Editing a minibinder against a bacterial GNAT family N-acetyltransferase

The binder covers a surface of this N-acetyltransferase made of strands, neighbouring loops and a little helix, where aromatic side chains lie among basic and polar ones. All structures and binding effects described here come from computation, not from experiment.

Target sequence: MNHRIVEISPEATIAIRHQVMWPDKPVDYVRLPNDEEGKHYGLFVDDEMVSVISLFITDKQAQFRKFATLQSYQGKGYGTLLLKEVIHVARNLSLDKLWCNARMDKAGYYAKFGMKLTDRTFLKGGIEYVIMEKAIN

Starting binder, 90 residues: MSEEERLQKKIRKLENLEDEFEDFFNAITESISIVEYLMKNFDLSKKEKKELEEREKELNEAWKTLFEFAKEVHKMKKMVEKLLKMVRKR

Predicted starting complex, target first:
Amino acid sequence: MNHRIVEISPEATIAIRHQVMWPDKPVDYVRLPNDEEGKHYGLFVDDEMVSVISLFITDKQAQFRKFATLQSYQGKGYGTLLLKEVIHVARNLSLDKLWCNARMDKAGYYAKFGMKLTDRTFLKGGIEYVIMEKAIN
Amino acid sequence: MSEEERLQKKIRKLENLEDEFEDFFNAITESISIVEYLMKNFDLSKKEKKELEEREKELNEAWKTLFEFAKEVHKMKKMVEKLLKMVRKR
């Protein structure tokens, strides 16, 4: 299968964000106030967009958010390819750090990319999250 | 507006608060990152370093307070959800 990763508009992320993350909420629920300031990426397989991620840069640091892969395409490495691209972008921009809000039960996945747990945890909807970060060299 | 609809609206408001808390947790993270950036990239006076250390200390305390607030909002949401189930059974 051919895949390609493309920088996309914030509007192009909405369908996958909604379908994967919050299908029971109104579509506008998945929008971020700072979407227009972000860099957004989509991974396409045979012209179908199957995974999205959003990157928000301040100074020499960036947060990624709304990292979602269509359920039928999960477990096939597409999300991994997309996150690797974001790490590549961070390196090309000479950033110092990449960070995210990780569900605690998904911390192991992010650790494979060199992301480390911090002491900063929080709850959202009864689910435990942790700030995870990666130093970019 | 029915009692069920009133409870559903309250649940949505509490969910919006949970989203706002995530934004505030992220804002605290970003503010701490700014303190770190300034410490690393500028030749600061003793007074300036002390001021930044105080800001970081206060940001960590704000984190703890926000965490406790977020816990209470979640408990309230669970209670309203339980009441909604009771109303729907009647």

Each round edits the reference, meaning the best design so far. Residues belong to the binder unless identified as the target's.

Q: In helix 1, Glu18 grazes target Lys124 and Gly125, while Asn26 rests on target Trp99 and hydrogen-bonds to target Asn101. What do p.Glu18Asp and p.Asn26Ser do?

A: Predicted binding is greatly reduced, and no reliable bound arrangement emerges. Serine may be too short to reach asparagine's partners, but the edits are not separated.

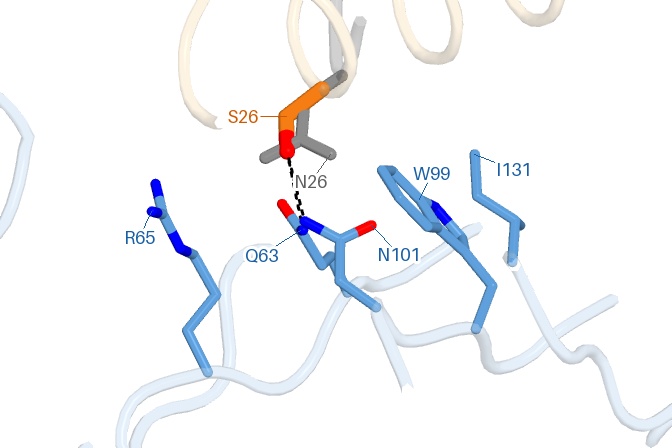
The p.Asn26Ser site near target Trp99 and Asn101, with the old side chain gray, the new one orange and target residues blue. Only one of the repeated predictions is pictured each time, with dashes for its possible hydrogen bonds; only those that persist from model to model count as bonds in the text.

Q: Glu30 in helix 1 lightly touches target Gln63 and Trp99. How does p.Glu30Gln fare?

A: It is predicted to be neutral. Gln30 settles against target Trp99, and the charge seems dispensable. The starting design remains the reference.

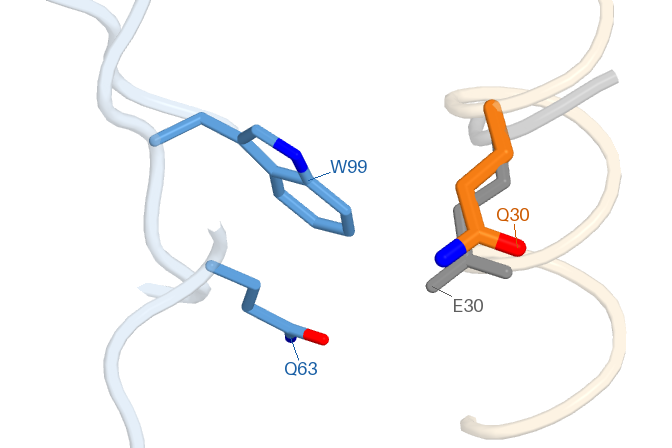
The p.Glu30Gln site with target Gln63 and Trp99.

Q: Asp19 hydrogen-bonds to target Tyr29 and pairs with target Lys124. Glu22 forms salt bridges to target Arg65 and Lys124 and a hydrogen bond to target Asn101. Lys71, in helix 2, leans on target Leu123. What follows from p.Asp19Ile, p.Glu22Tyr and p.Lys71Phe?

A: The set is predicted to be severely damaging, leaving no dependable model of the complex. Removing acids from a basic patch is a plausible cause.

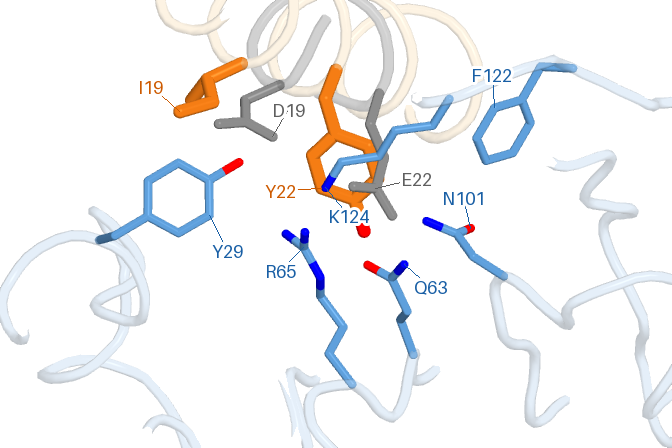
Edits p.Glu22Tyr and p.Asp19Ile, overlaid on the earlier pose, near target Tyr29, Arg65 and Lys124.

Q: Ser33 in helix 1 hydrogen-bonds to target Gln61. What does p.Ser33Asn do?

A: Predicted binding is greatly improved, and this becomes the reference. Asn33 keeps that bond, adds packing and a backbone hydrogen bond with target Gln61, and bonds to target Lys97. Thr29 also gains a bond to target Arg120. The longer amide probably reaches partners that serine cannot.

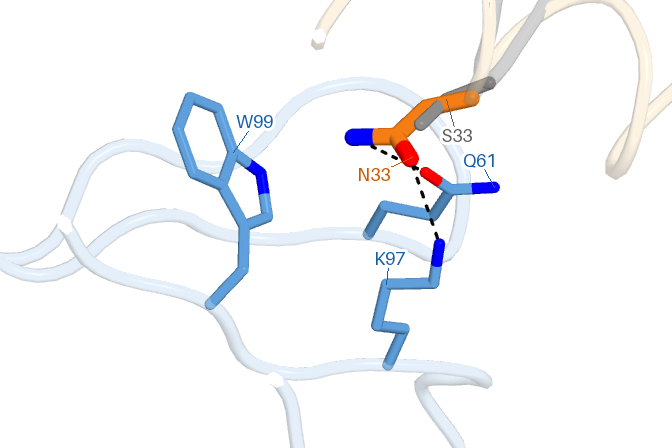
The p.Ser33Asn site with target Gln61 and Lys97.

Q: Glu18 skims target Lys124 and Gly125, and Asp19 engages target Tyr29 and Lys124. What about p.Glu18Gln with p.Asp19Glu?

A: The pair is predicted to be deleterious. Glu19 keeps aspartate's interactions and Gln18 remains marginal, so the contacts do not explain the loss.

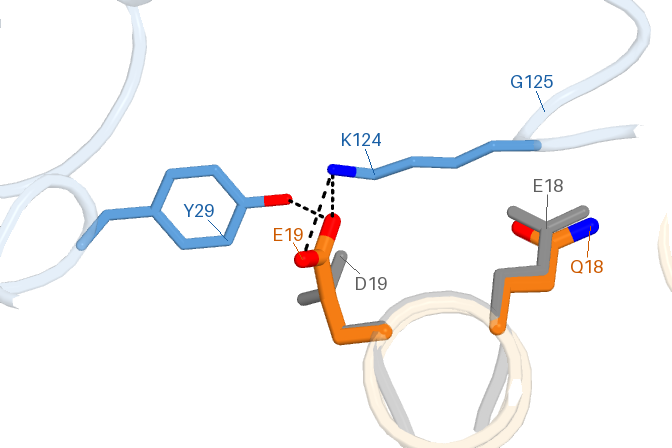
Edits p.Asp19Glu and p.Glu18Gln beside target Tyr29, Lys124 and Gly125.

Q: Asp23 in helix 1 has no consistent target partner. Does p.Asp23Glu matter?

A: Predicted binding is essentially unchanged, and the edit is not kept. Glu23 forms a salt bridge to target Arg65, perhaps offset by the cost of shedding water.

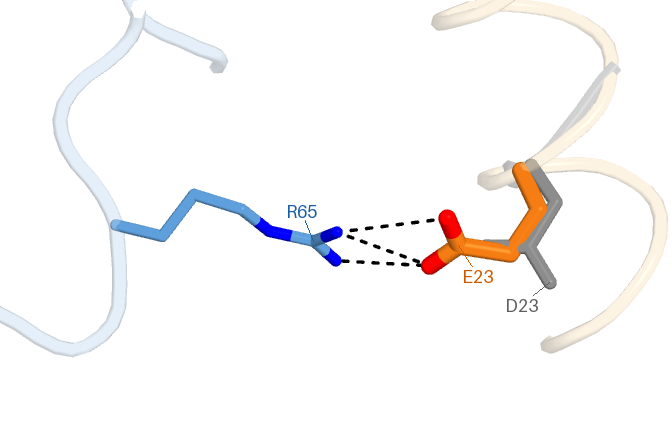
The p.Asp23Glu site with target Arg65.

Q: Asp19 bonds to target Tyr29 and Lys124, Ile34 lacks a steady partner, and His74 in helix 2 lies against target Gly125 and Gly126. How do p.Asp19Asn, p.Ile34Asn and p.His74Trp fare?

A: Together they are predicted to be beneficial, and all enter the reference. Asn19 rests on target Tyr29 and hydrogen-bonds to target Lys124, Asn34 grazes target Gln61, and Trp74 covers the same glycines. The backbone bond with target Gln61 shifts from Asn33 to Glu30. A broader ring may suit the glycine loop, but no edit earns individual credit.

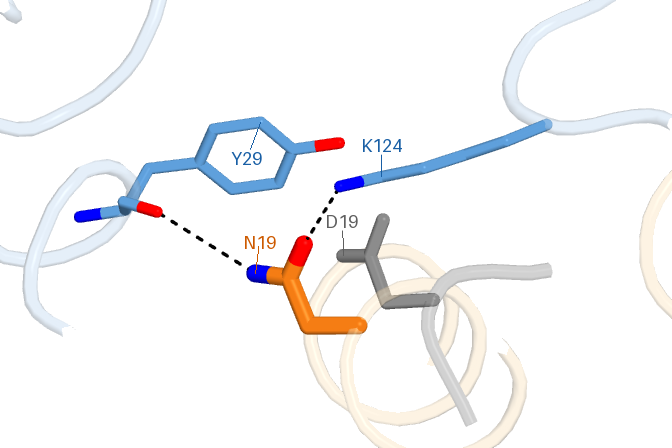
The p.Asp19Asn site with target Tyr29 and Lys124.

Q: Glu30 now has that backbone bond and lies against target Gln61 and Trp99. What does p.Glu30Gln do here?

A: It is predicted to be tolerated, and is not kept. Gln30 meets target Thr58 and bonds to target Gln61, while Asn33 loses its bond there, suggesting an even trade.

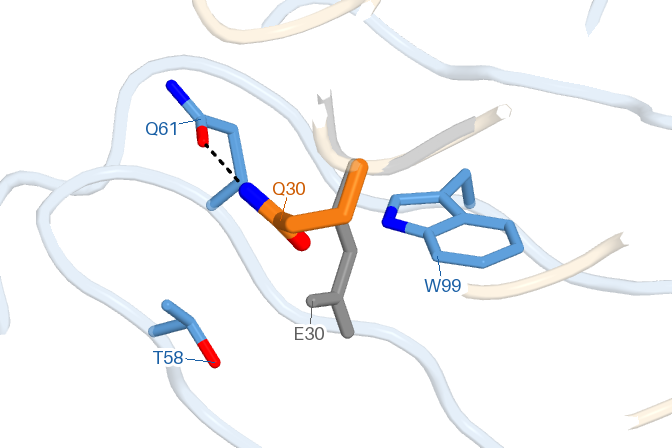
The p.Glu30Gln site with target Thr58, Gln61 and Trp99.

Q: Phe25 in helix 1 sits against target Phe122. What is the effect of p.Phe25Ala?

A: Predicted binding is reduced. Ala25 makes no lasting contact, probably because a methyl group cannot replace the packing between aromatic rings.

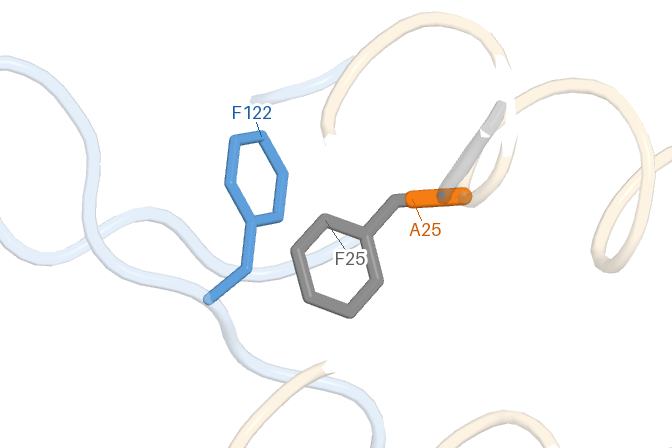
The p.Phe25Ala site with target Phe122.

Q: Glu30 contacts target Gln61 and Trp99, Asn33 bonds to target Gln61 and Lys97, and Asn60 in helix 2 brushes target Arg120. What about p.Glu30Trp, p.Asn33Val and p.Asn60His?

A: The combination is predicted to be neutral, so the reference stands. Trp30 spreads across target strand residues including Phe56, Thr58 and Trp99. Val33 nestles against target Gln61, Lys97 and Trp99, while His60 stays peripheral. Added packing may compensate for lost hydrogen bonds.

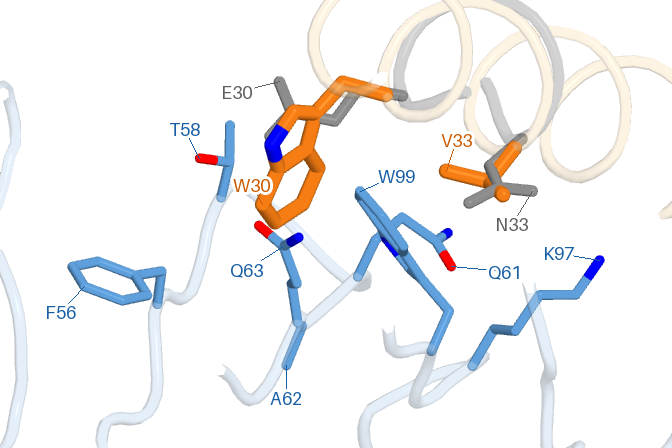
Edits p.Glu30Trp and p.Asn33Val near target Phe56, Gln61, Lys97 and Trp99.

Q: Along helix 1, Thr29 touches target Trp99, Asn33 bonds to target Gln61 and Lys97, and Lys40 pairs with target Asp96. What follows from p.Thr29Leu, p.Asn33Ser and p.Lys40Tyr?

A: They are predicted to be strongly deleterious. Leu29 contacts target Trp99 and Ile131, but Ser33 and Tyr40 have no stable partners. Reversing the earlier asparagine gain probably contributes, as may the lost salt bridge.

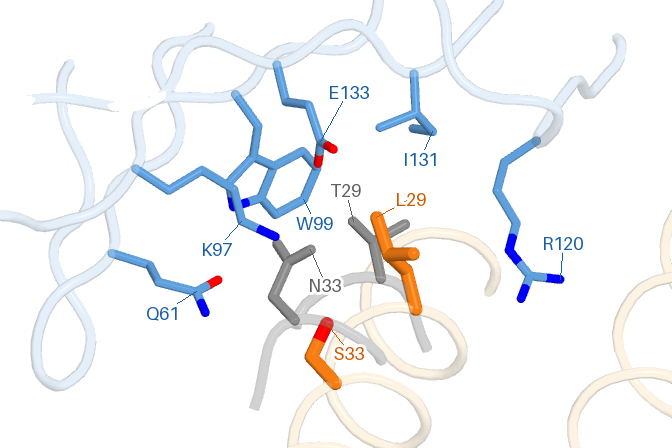
Edits p.Thr29Leu and p.Asn33Ser near target Gln61, Lys97, Trp99 and Ile131.

Q: Asn26 hydrogen-bonds to target Gln63 and Asn101 and rests on target Trp99. How does p.Asn26Asp fare?

A: Predicted binding is about unchanged, and asparagine stays. Asp26 preserves those contacts and adds a salt bridge to target Arg65, suggesting that shape matters more here than charge.

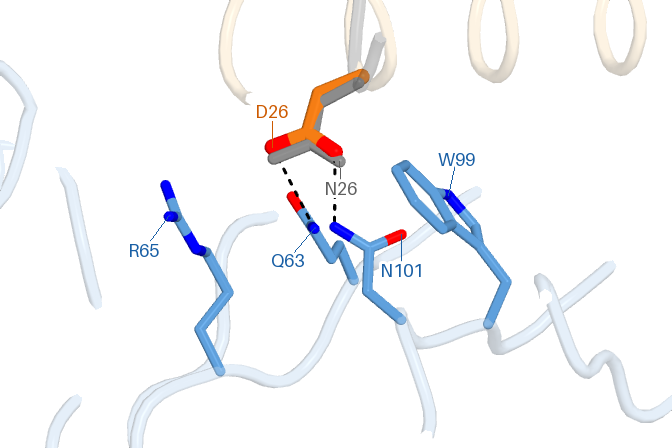
The p.Asn26Asp site with target Gln63, Arg65, Trp99 and Asn101.

Q: Asn19 contacts target Tyr29 and Lys124, and Asn34 just reaches target Gln61. What do p.Asn19Met and p.Asn34Asp do?

A: The pair is predicted to be tolerated, without replacing the reference. Met19 retains only the tyrosine contact. Asp34 bonds to target Gln61 but approaches the like-charged target Asp59, so gains and losses may cancel.

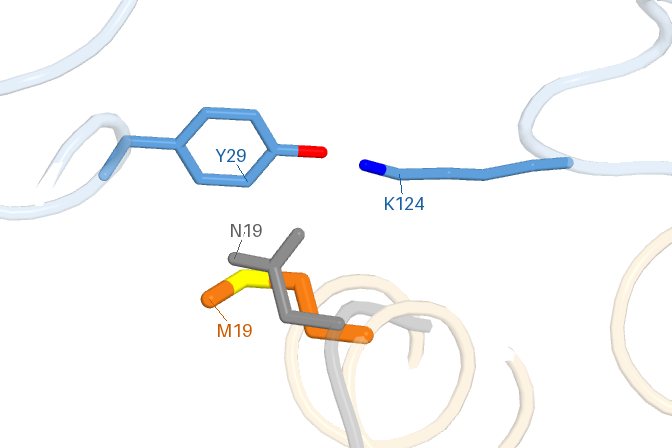
The p.Asn19Met site with target Tyr29 and Lys124.

Q: Glu22 engages target Arg65, Asn101, Phe122 and Lys124. Ile32 leans on target Arg120, and Tyr37 on target Lys60 and Asp96. What about p.Glu22Trp, p.Ile32Ser and p.Tyr37Gln?

A: Predicted binding is sharply reduced, and the binder cannot be placed with confidence. Both aromatic replacements of Glu22 accompany large losses, which implicates its charged network, although neither is tested alone.

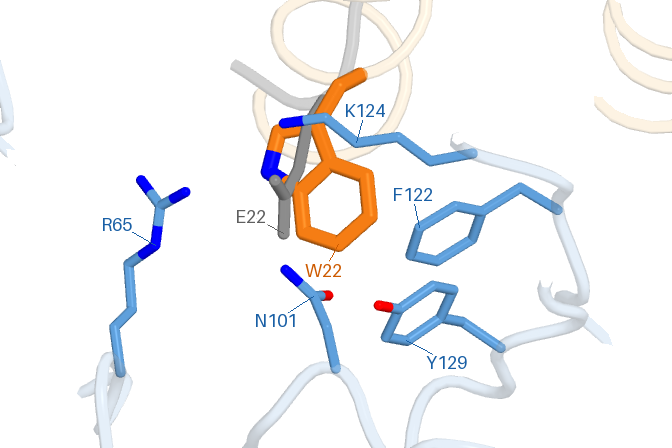
The p.Glu22Trp site with target Arg65, Asn101, Phe122 and Lys124.

Q: Asn19 meets target Tyr29 and Lys124, and Trp74 covers target Gly125 and Gly126. How do p.Asn19Asp and p.Trp74Tyr fare?

A: They are predicted to be neutral and are not kept. Asp19 regains its original hydrogen bond and salt bridge, while Tyr74 covers the same glycines, suggesting that either ring can serve.

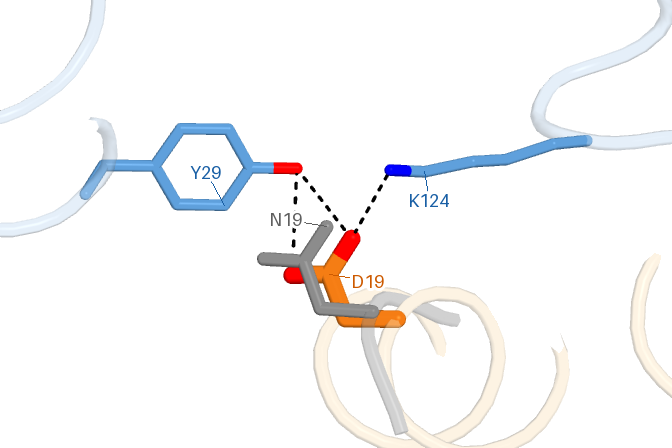
The p.Asn19Asp site with target Tyr29 and Lys124.

Q: Asp23 now pairs with target Arg65, and Phe67 in helix 2 lies along target Thr121, Phe122 and Leu123. What follows from p.Asp23Glu and p.Phe67Gln?

A: The pair is predicted to be advantageous and joins the reference. Glu23 keeps the salt bridge and touches target Pro33. Gln67 hydrogen-bonds to the backbone and side chain of target Thr121, and Trp74 gains contact with target Leu123. The earlier neutrality of p.Asp23Glu points toward Gln67, but that test used a different reference.

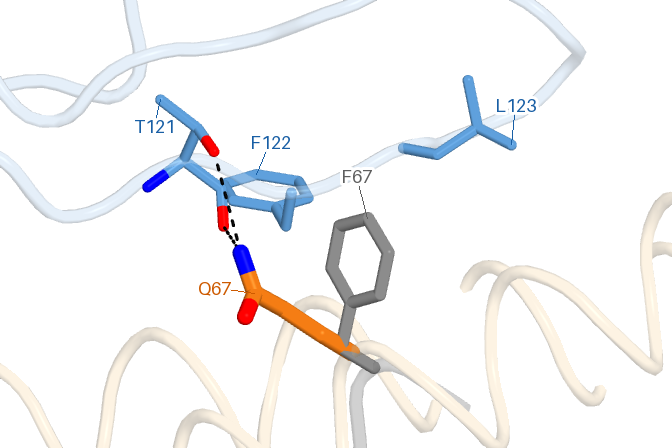
The p.Phe67Gln site with target Thr121, Phe122 and Leu123.

The best design overall carries p.Asp19Asn, p.Asp23Glu, p.Ser33Asn, p.Ile34Asn, p.Phe67Gln and p.His74Trp, and its predicted binding is greatly improved over the start.

Final sequence: MSEEERLQKKIRKLENLENEFEEFFNAITESINNVEYLMKNFDLSKKEKKELEEREKELNEAWKTLQEFAKEVWKMKKMVEKLLKMVRKR

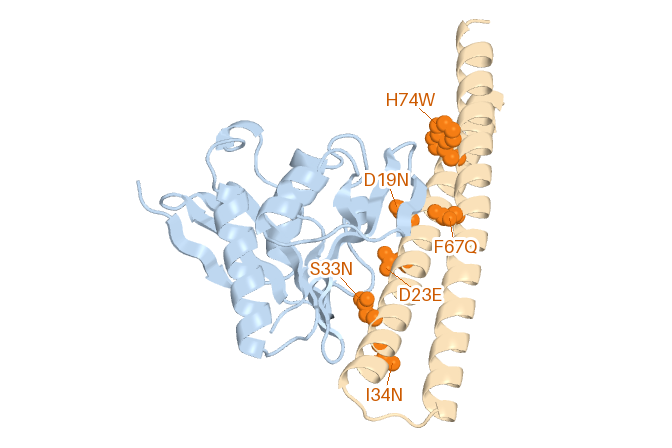
The final complex, with the target pale blue, the binder pale orange and side chains that differ from the start as orange spheres.

On helix 1, the predictions favor an acid at position 22 between target Arg65 and Lys124, an aromatic ring at 25 against target Phe122, asparagine or aspartate at 26, and asparagine at 33 for target Gln61 and Lys97. On helix 2, they favor glutamine at 67, together with Glu23, and a large aromatic at 74 over the target's glycine loop. Trp63 also lies against target Phe122 and its neighbours, though it is never varied. Positions 19 and 30 accept several chemistries, and an extra salt bridge alone brings no clear predicted gain. The predictions argue against trimming Phe25 to alanine or Asn33 to serine and, less certainly, against bulky rings at 22 or serine at 26.